# Side-chain edits in a minibinder against a FecR domain-containing protein

The target was a FecR domain-containing protein from Comamonadaceae.

Target sequence: MKLPLHHHPRWPGFLASILILVPLTTWSQAAQPAIGYVKTVTGMAWVISGELRARAEPGVAVLLGSQLRTEAQASMGVTFKDNTVMSFGPDTELTVDEFVYAPAQGQLGLGARLAKGTLNYVSGVIAKLKPDAVSVKTPTGIIGVRGTHFVAWVEEPK

Starting binder, 63 residues: DDYFEIYLKNLKTKKSLTVSFDDPKGTRLLGASVRLTSDGDIYLYLAYRDKNGKIKFERYYIR

All structures and binding effects were computational predictions, not experimental measurements.

## Step 1. Binder positions 34 and 42

Together, p.Val34Trp and p.Ile42Gly were predicted to make the binder much looser than the incumbent, the best design so far. No reliable complex emerged. Val34, in the binder's third strand, had packed against target Ile143 and Ala152, while Ile42 only grazed the target. Tryptophan may have crowded the interface, or glycine destabilized the fourth strand.

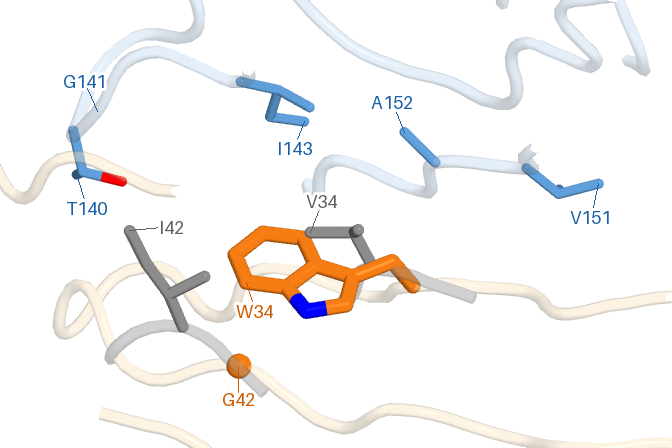
The p.Val34Trp and p.Ile42Gly sites near target Thr140, Ile143 and Ala152, with old side chains gray, new ones orange and target residues blue. The close-ups each come from a single predicted structure, whose polar contacts are dashed; the discussion ignores those that don't recur across predictions.

## Step 2. Binder positions 7 and 8

For predicted binding, p.Tyr7Met with p.Leu8Glu was very harmful, leaving the docking uncertain. In the binder's first strand, Tyr7 had paired with target Gly144 and Leu8 had touched target Ile143. A charge beside that nonpolar residue was a plausible cost.

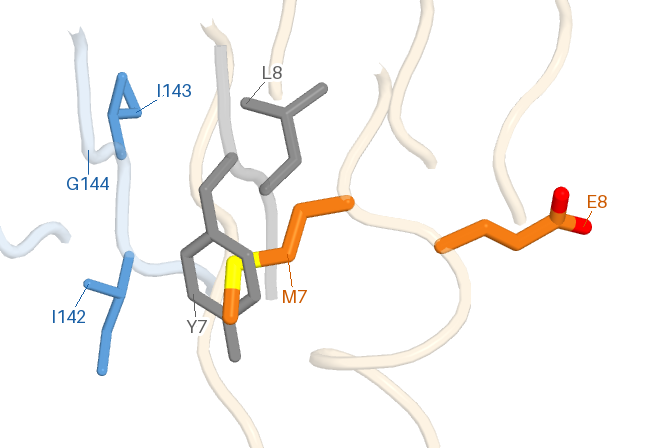
Edits p.Tyr7Met and p.Leu8Glu, overlaid on the earlier pose near target Ile142, Ile143 and Gly144.

## Step 3. Binder positions 9 and 36

The variant with p.Lys9Tyr and p.Leu36Phe was indistinguishable from the incumbent in modeled binding and was not retained. Tyr9 added packing against target Ile142. Phe36 kept leucine's contacts with target Thr138, Gly141 and Val154 and also reached Ile143, but binder Val34 lost target Ala152.

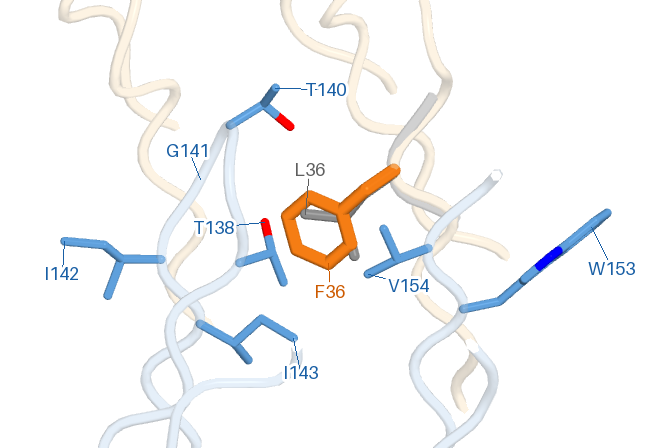
Edit p.Leu36Phe among target Thr138, Gly141, Ile143 and Val154.

## Step 4. Binder positions 4 and 36

With p.Phe4Tyr and p.Leu36Arg introduced, the predicted verdict was severe impairment. No dependable binding mode was found. Phe4 had rested on target Val145, and Leu36 against target Val154. Both edits brought polar groups to nonpolar contacts, with arginine's charge perhaps the harder to accommodate.

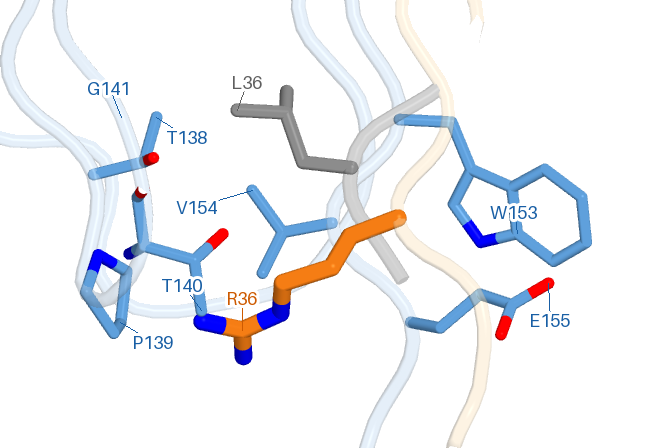
Edit p.Leu36Arg, superimposed on the earlier pose near target Thr138, Gly141 and Val154.

## Step 5. Binder positions 8 and 36

For the binder carrying p.Leu8Ile and p.Leu36Ala, predicted association was on par with the incumbent, which stayed. Ile8 gave up target Ile143. Ala36 lost target Thr138 and Gly141 but kept Val154 and its backbone hydrogen bonds to Trp153 and Glu155. Bulk at position 36 seemed dispensable, although new contacts from binder Ser38 may have compensated.

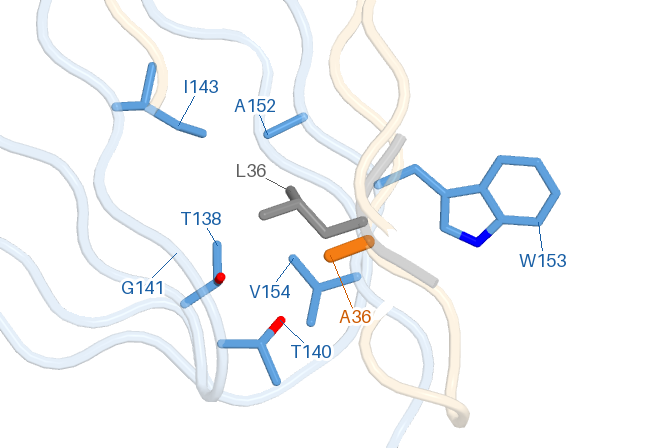
Edit p.Leu36Ala near target Thr138, Gly141 and Val154.

## Step 6. Binder positions 3 and 34

The modeled complex suggested that p.Tyr3Trp with p.Val34Phe greatly loosened binding. Trp3 lay against target Arg146, as tyrosine had. Phe34 additionally reached target Val145 and Phe150, but binder Ile6 lost target Ile143 and binder Leu36 lost target Gly141. The ring may have displaced neighboring packing.

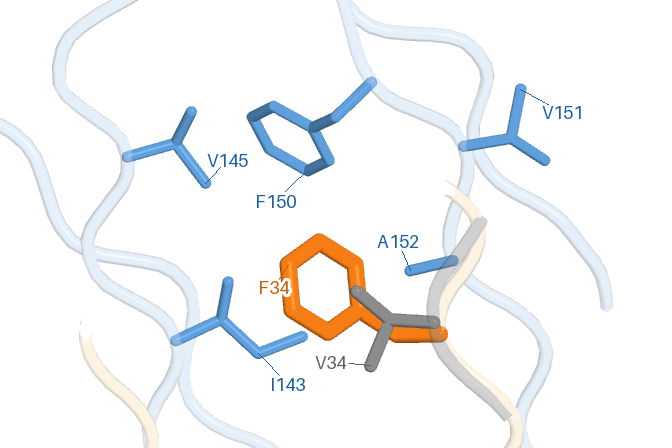
Edit p.Val34Phe among target Ile143, Val145, Phe150 and Ala152.

## Step 7. Binder positions 5 and 35

The charge reversals p.Glu5Arg and p.Arg35Glu were predicted to make a far looser binder, which could not be placed reliably. Glu5 had paired through its backbone with target Arg146, and Arg35 had formed a salt bridge with target Glu155. Each edit put like charges close together, suggesting repulsion.

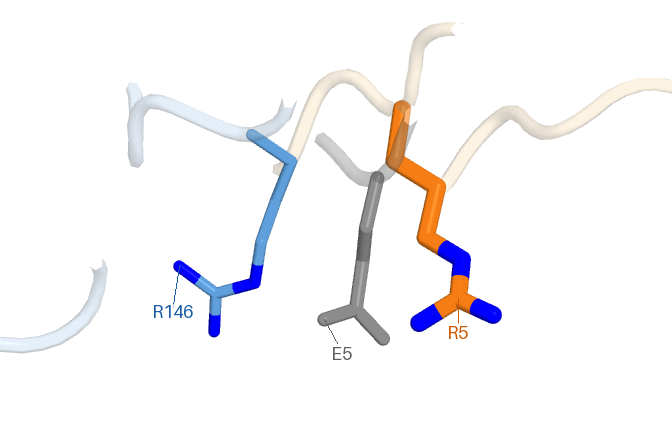
Edit p.Glu5Arg beside target Arg146.

## Step 8. Binder positions 8, 9 and 42

Combining p.Leu8Ala, p.Lys9Ile and p.Ile42Met was very harmful to computed binding. The model gave no trustworthy arrangement. Leu8 had packed on target Ile143, and Lys9 had paired with target Ile142. Alanine may have left too little nonpolar bulk, but the edits could not be separated.

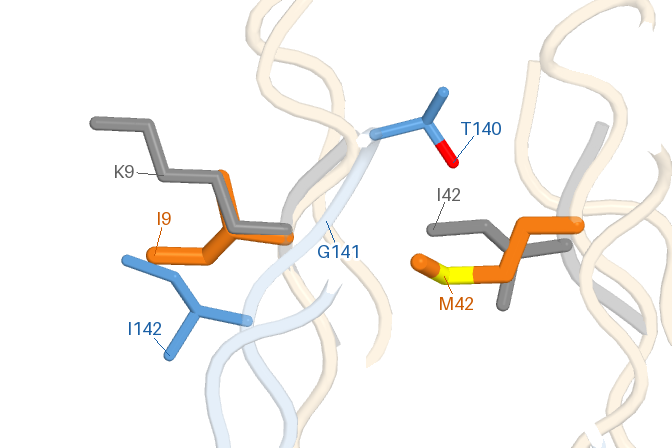
Edits p.Lys9Ile and p.Ile42Met near target Thr140, Gly141 and Ile142.

## Step 9. Binder positions 4, 35 and 36

The variant combining p.Phe4Leu, p.Arg35Tyr and p.Leu36Tyr was predicted to be looser than the incumbent. Leu4 only brushed target Val145, and Tyr35 replaced the salt bridge to target Glu155 with a hydrogen bond. Tyr36 reached target Ile143, as phenylalanine had in step 3, so the weakened contacts at 4 and 35 were plausible causes, as was its added hydroxyl.

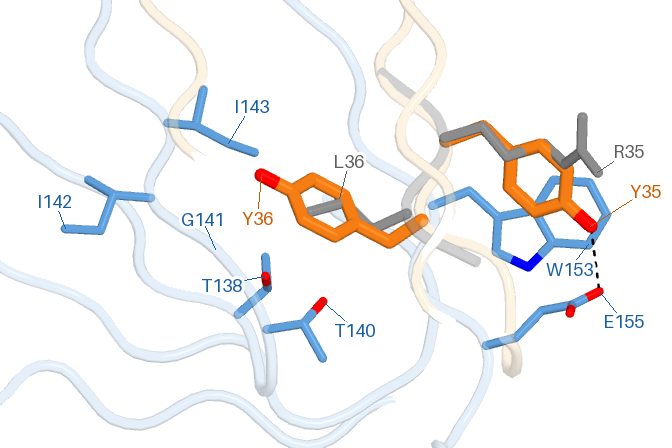
Edits p.Leu36Tyr and p.Arg35Tyr near target Thr138, Ile143, Trp153 and Glu155.

## Step 10. Binder positions 33 and 34

When p.Ser33Phe and p.Val34Tyr were introduced, the computed verdict was impairment. Phe33 gained packing on target Val151 and Trp153, and Tyr34 reached target Phe150. As in step 6, however, a ring at 34 coincided with binder Ile6 losing target Ile143, again suggesting crowding.

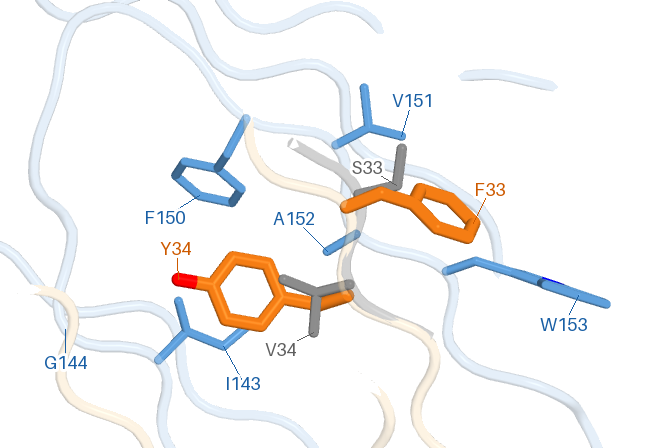
Edits p.Val34Tyr and p.Ser33Phe near target Ile143, Phe150, Val151 and Trp153.

## Step 11. Binder positions 32, 34 and 38

With p.Ala32Phe, p.Val34Tyr and p.Ser38His, predicted association was strongly disfavored relative to the incumbent. The complex was poorly defined. Ala32 and Val34 had both hydrogen-bonded to the backbone of target Val151, and loop residue Ser38 had touched target Pro157. Rings on the same face of the strand may have obstructed pairing.

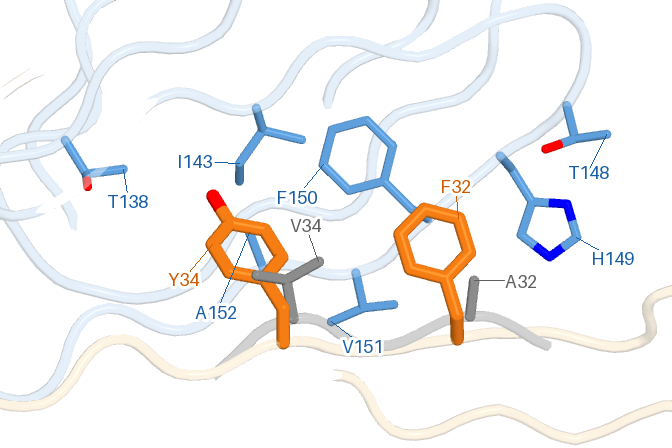
Edits p.Val34Tyr and p.Ala32Phe, laid onto the earlier pose near target Ile143, Phe150 and Val151.

## Step 12. Binder positions 30 and 33

Modeling suggested that p.Leu30Glu with p.Ser33Val tightened binding, and this variant became the incumbent. Glu30, like leucine, only skimmed target His149. Val33 packed against target Val151, which serine had hardly reached, although binder Val34 lost target Ala152. Valine's nonpolar surface and preference for strands offered a plausible, unisolated explanation.

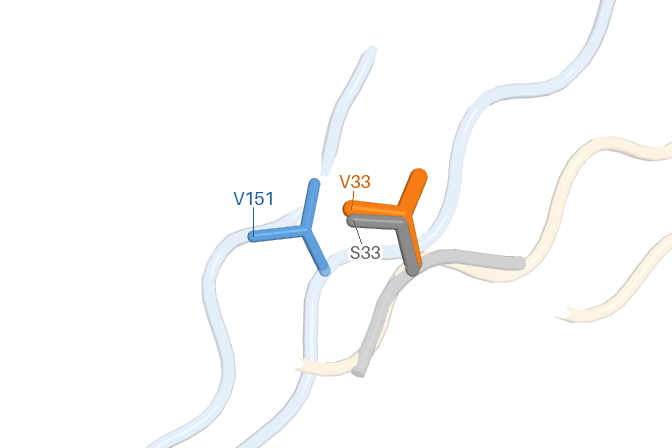
Edit p.Ser33Val beside target Val151.

## Step 13. Binder positions 32 and 36

Adding p.Ala32Gln and p.Leu36Pro was predicted to make the binder far looser than the new incumbent. Gln32 gained a hydrogen bond to the backbone of target His149, but position 36 lost its backbone bonds to target Trp153 and Glu155. Proline lacks an amide hydrogen and distorts strands, so it probably broke the pairing that even alanine had preserved.

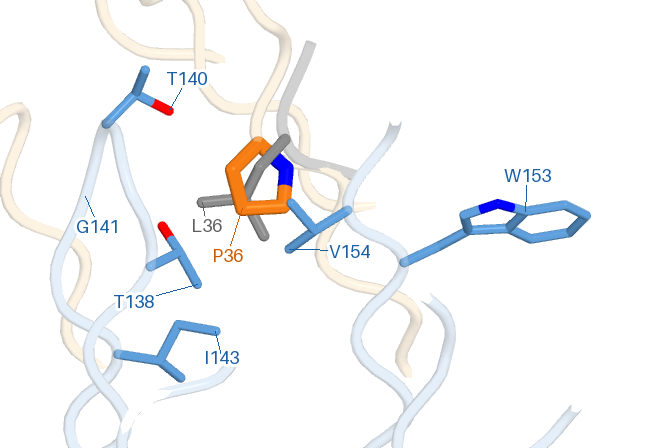
Edit p.Leu36Pro near target Thr138, Trp153 and Val154.

## Step 14. Binder positions 11 and 32

For predicted binding, p.Leu11Ile with p.Ala32Leu was inconsequential, and neither edit was kept. In the binder's loop, Ile11 reproduced leucine's contacts with target Thr140, Gly141 and Ile142. Leu32 packed on target Phe150, as alanine had in the incumbent. Both sites apparently tolerated aliphatic replacements.

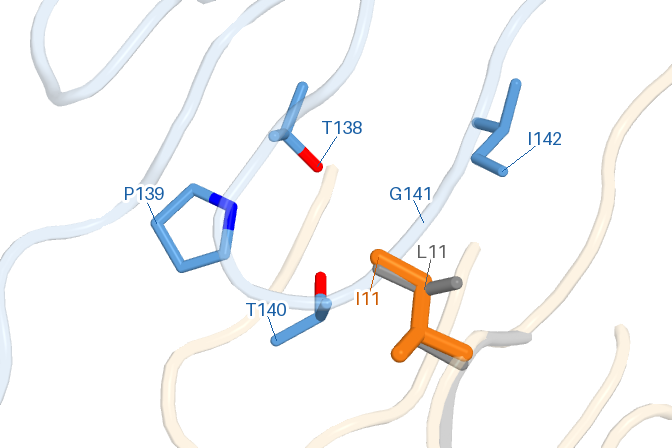
Edit p.Leu11Ile beside target Thr140, Gly141 and Ile142.

## Step 15. Binder positions 8 and 10

The variant with p.Leu8Val and p.Asn10His was computed to be tighter than the incumbent and replaced it. Val8 relinquished target Ile143, while His10 packed on target Thr140, which asparagine had only grazed. Binder Leu36 shifted from target Gly141 to Thr140, where binder Ile42 joined it. Closer packing around this target loop may have supplied the gain.

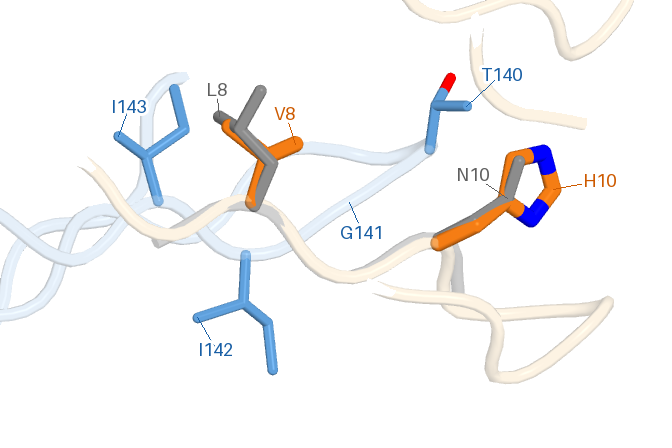
Edits p.Leu8Val and p.Asn10His near target Thr140, Ile142 and Ile143.

## Step 16. Binder positions 9, 24 and 31

With p.Lys9Tyr, p.Pro24Asn and p.Gly31Glu, the predicted verdict was improvement, and all three were carried forward. Tyr9 added packing on target Ile142, and binder Glu30 gained a hydrogen bond involving backbone with target His149. Loop residue Asn24 made no lasting target contact, and Glu31 only brushed His149. Tyrosine could not take sole credit, having also appeared in the neutral step 3.

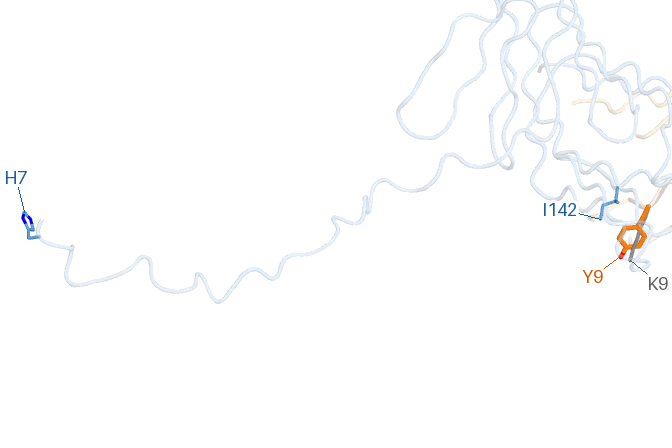
Edit p.Lys9Tyr near target His7 and Ile142.

## Step 17. Binder positions 9, 31 and 38

For the binder carrying p.Tyr9Pro, p.Glu31Gln and p.Ser38Val, predicted association was disfavored relative to the incumbent. Pro9 retained packing and a backbone bond with target Ile142, Gln31 stayed marginal, and Val38 added target Glu155 and Glu156. However, binder Tyr7 lost packing on target Gly144, and binder Ala32 on target Phe150. Proline may have strained the first strand.

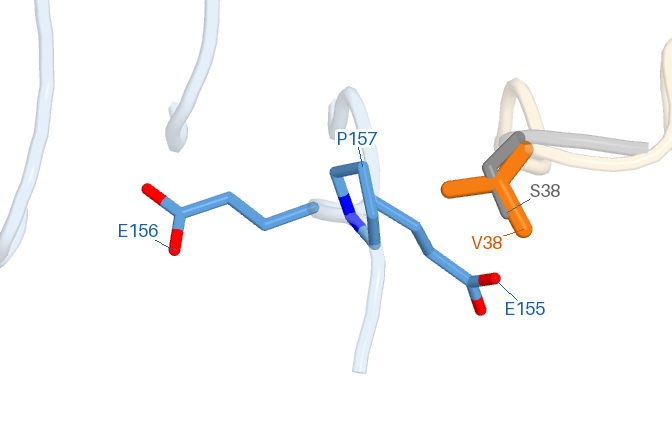
Edit p.Ser38Val beside target Glu155, Glu156 and Pro157.

## What the target favored

The best design came from step 16 and carried p.Leu8Val, p.Lys9Tyr, p.Asn10His, p.Pro24Asn, p.Leu30Glu, p.Gly31Glu and p.Ser33Val. It was predicted to bind far better than the start, with a confidently modeled interface.

Final binder: DDYFEIYVYHLKTKKSLTVSFDDNKGTRLEEAVVRLTSDGDIYLYLAYRDKNGKIKFERYYIR

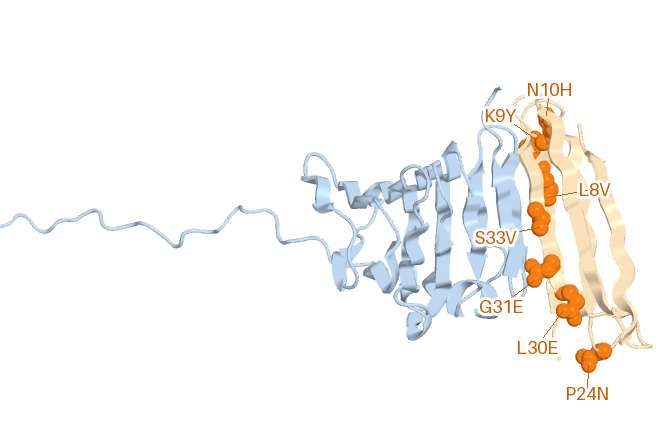
The final complex, with the target pale blue, the binder pale orange and side chains that differ from the start as orange spheres.

The predictions favored backbone pairing along two target segments: binder residues 5, 7, 9 and 11 with target Thr140 to Arg146, and binder residues 32, 34 and 36 with target Val151 to Glu155.

In the binder, they favored compact valine at 33 and 34, aliphatic residues at 6, 8, 11 and 32, and an uncharged, nonpolar residue at 36, where size mattered less. The best model also placed Phe4 against target Val145, Tyr9 against target Ile142, His10 against target Thr140, and positively charged Arg35 against target Glu155.

Because edits always came in groups, individual preferences remained inferences. The predictions most consistently disfavored aromatic rings at binder position 34. They also argued against proline in the pairing strands, charge at 8 or 36, and like charges facing target Arg146 or Glu155.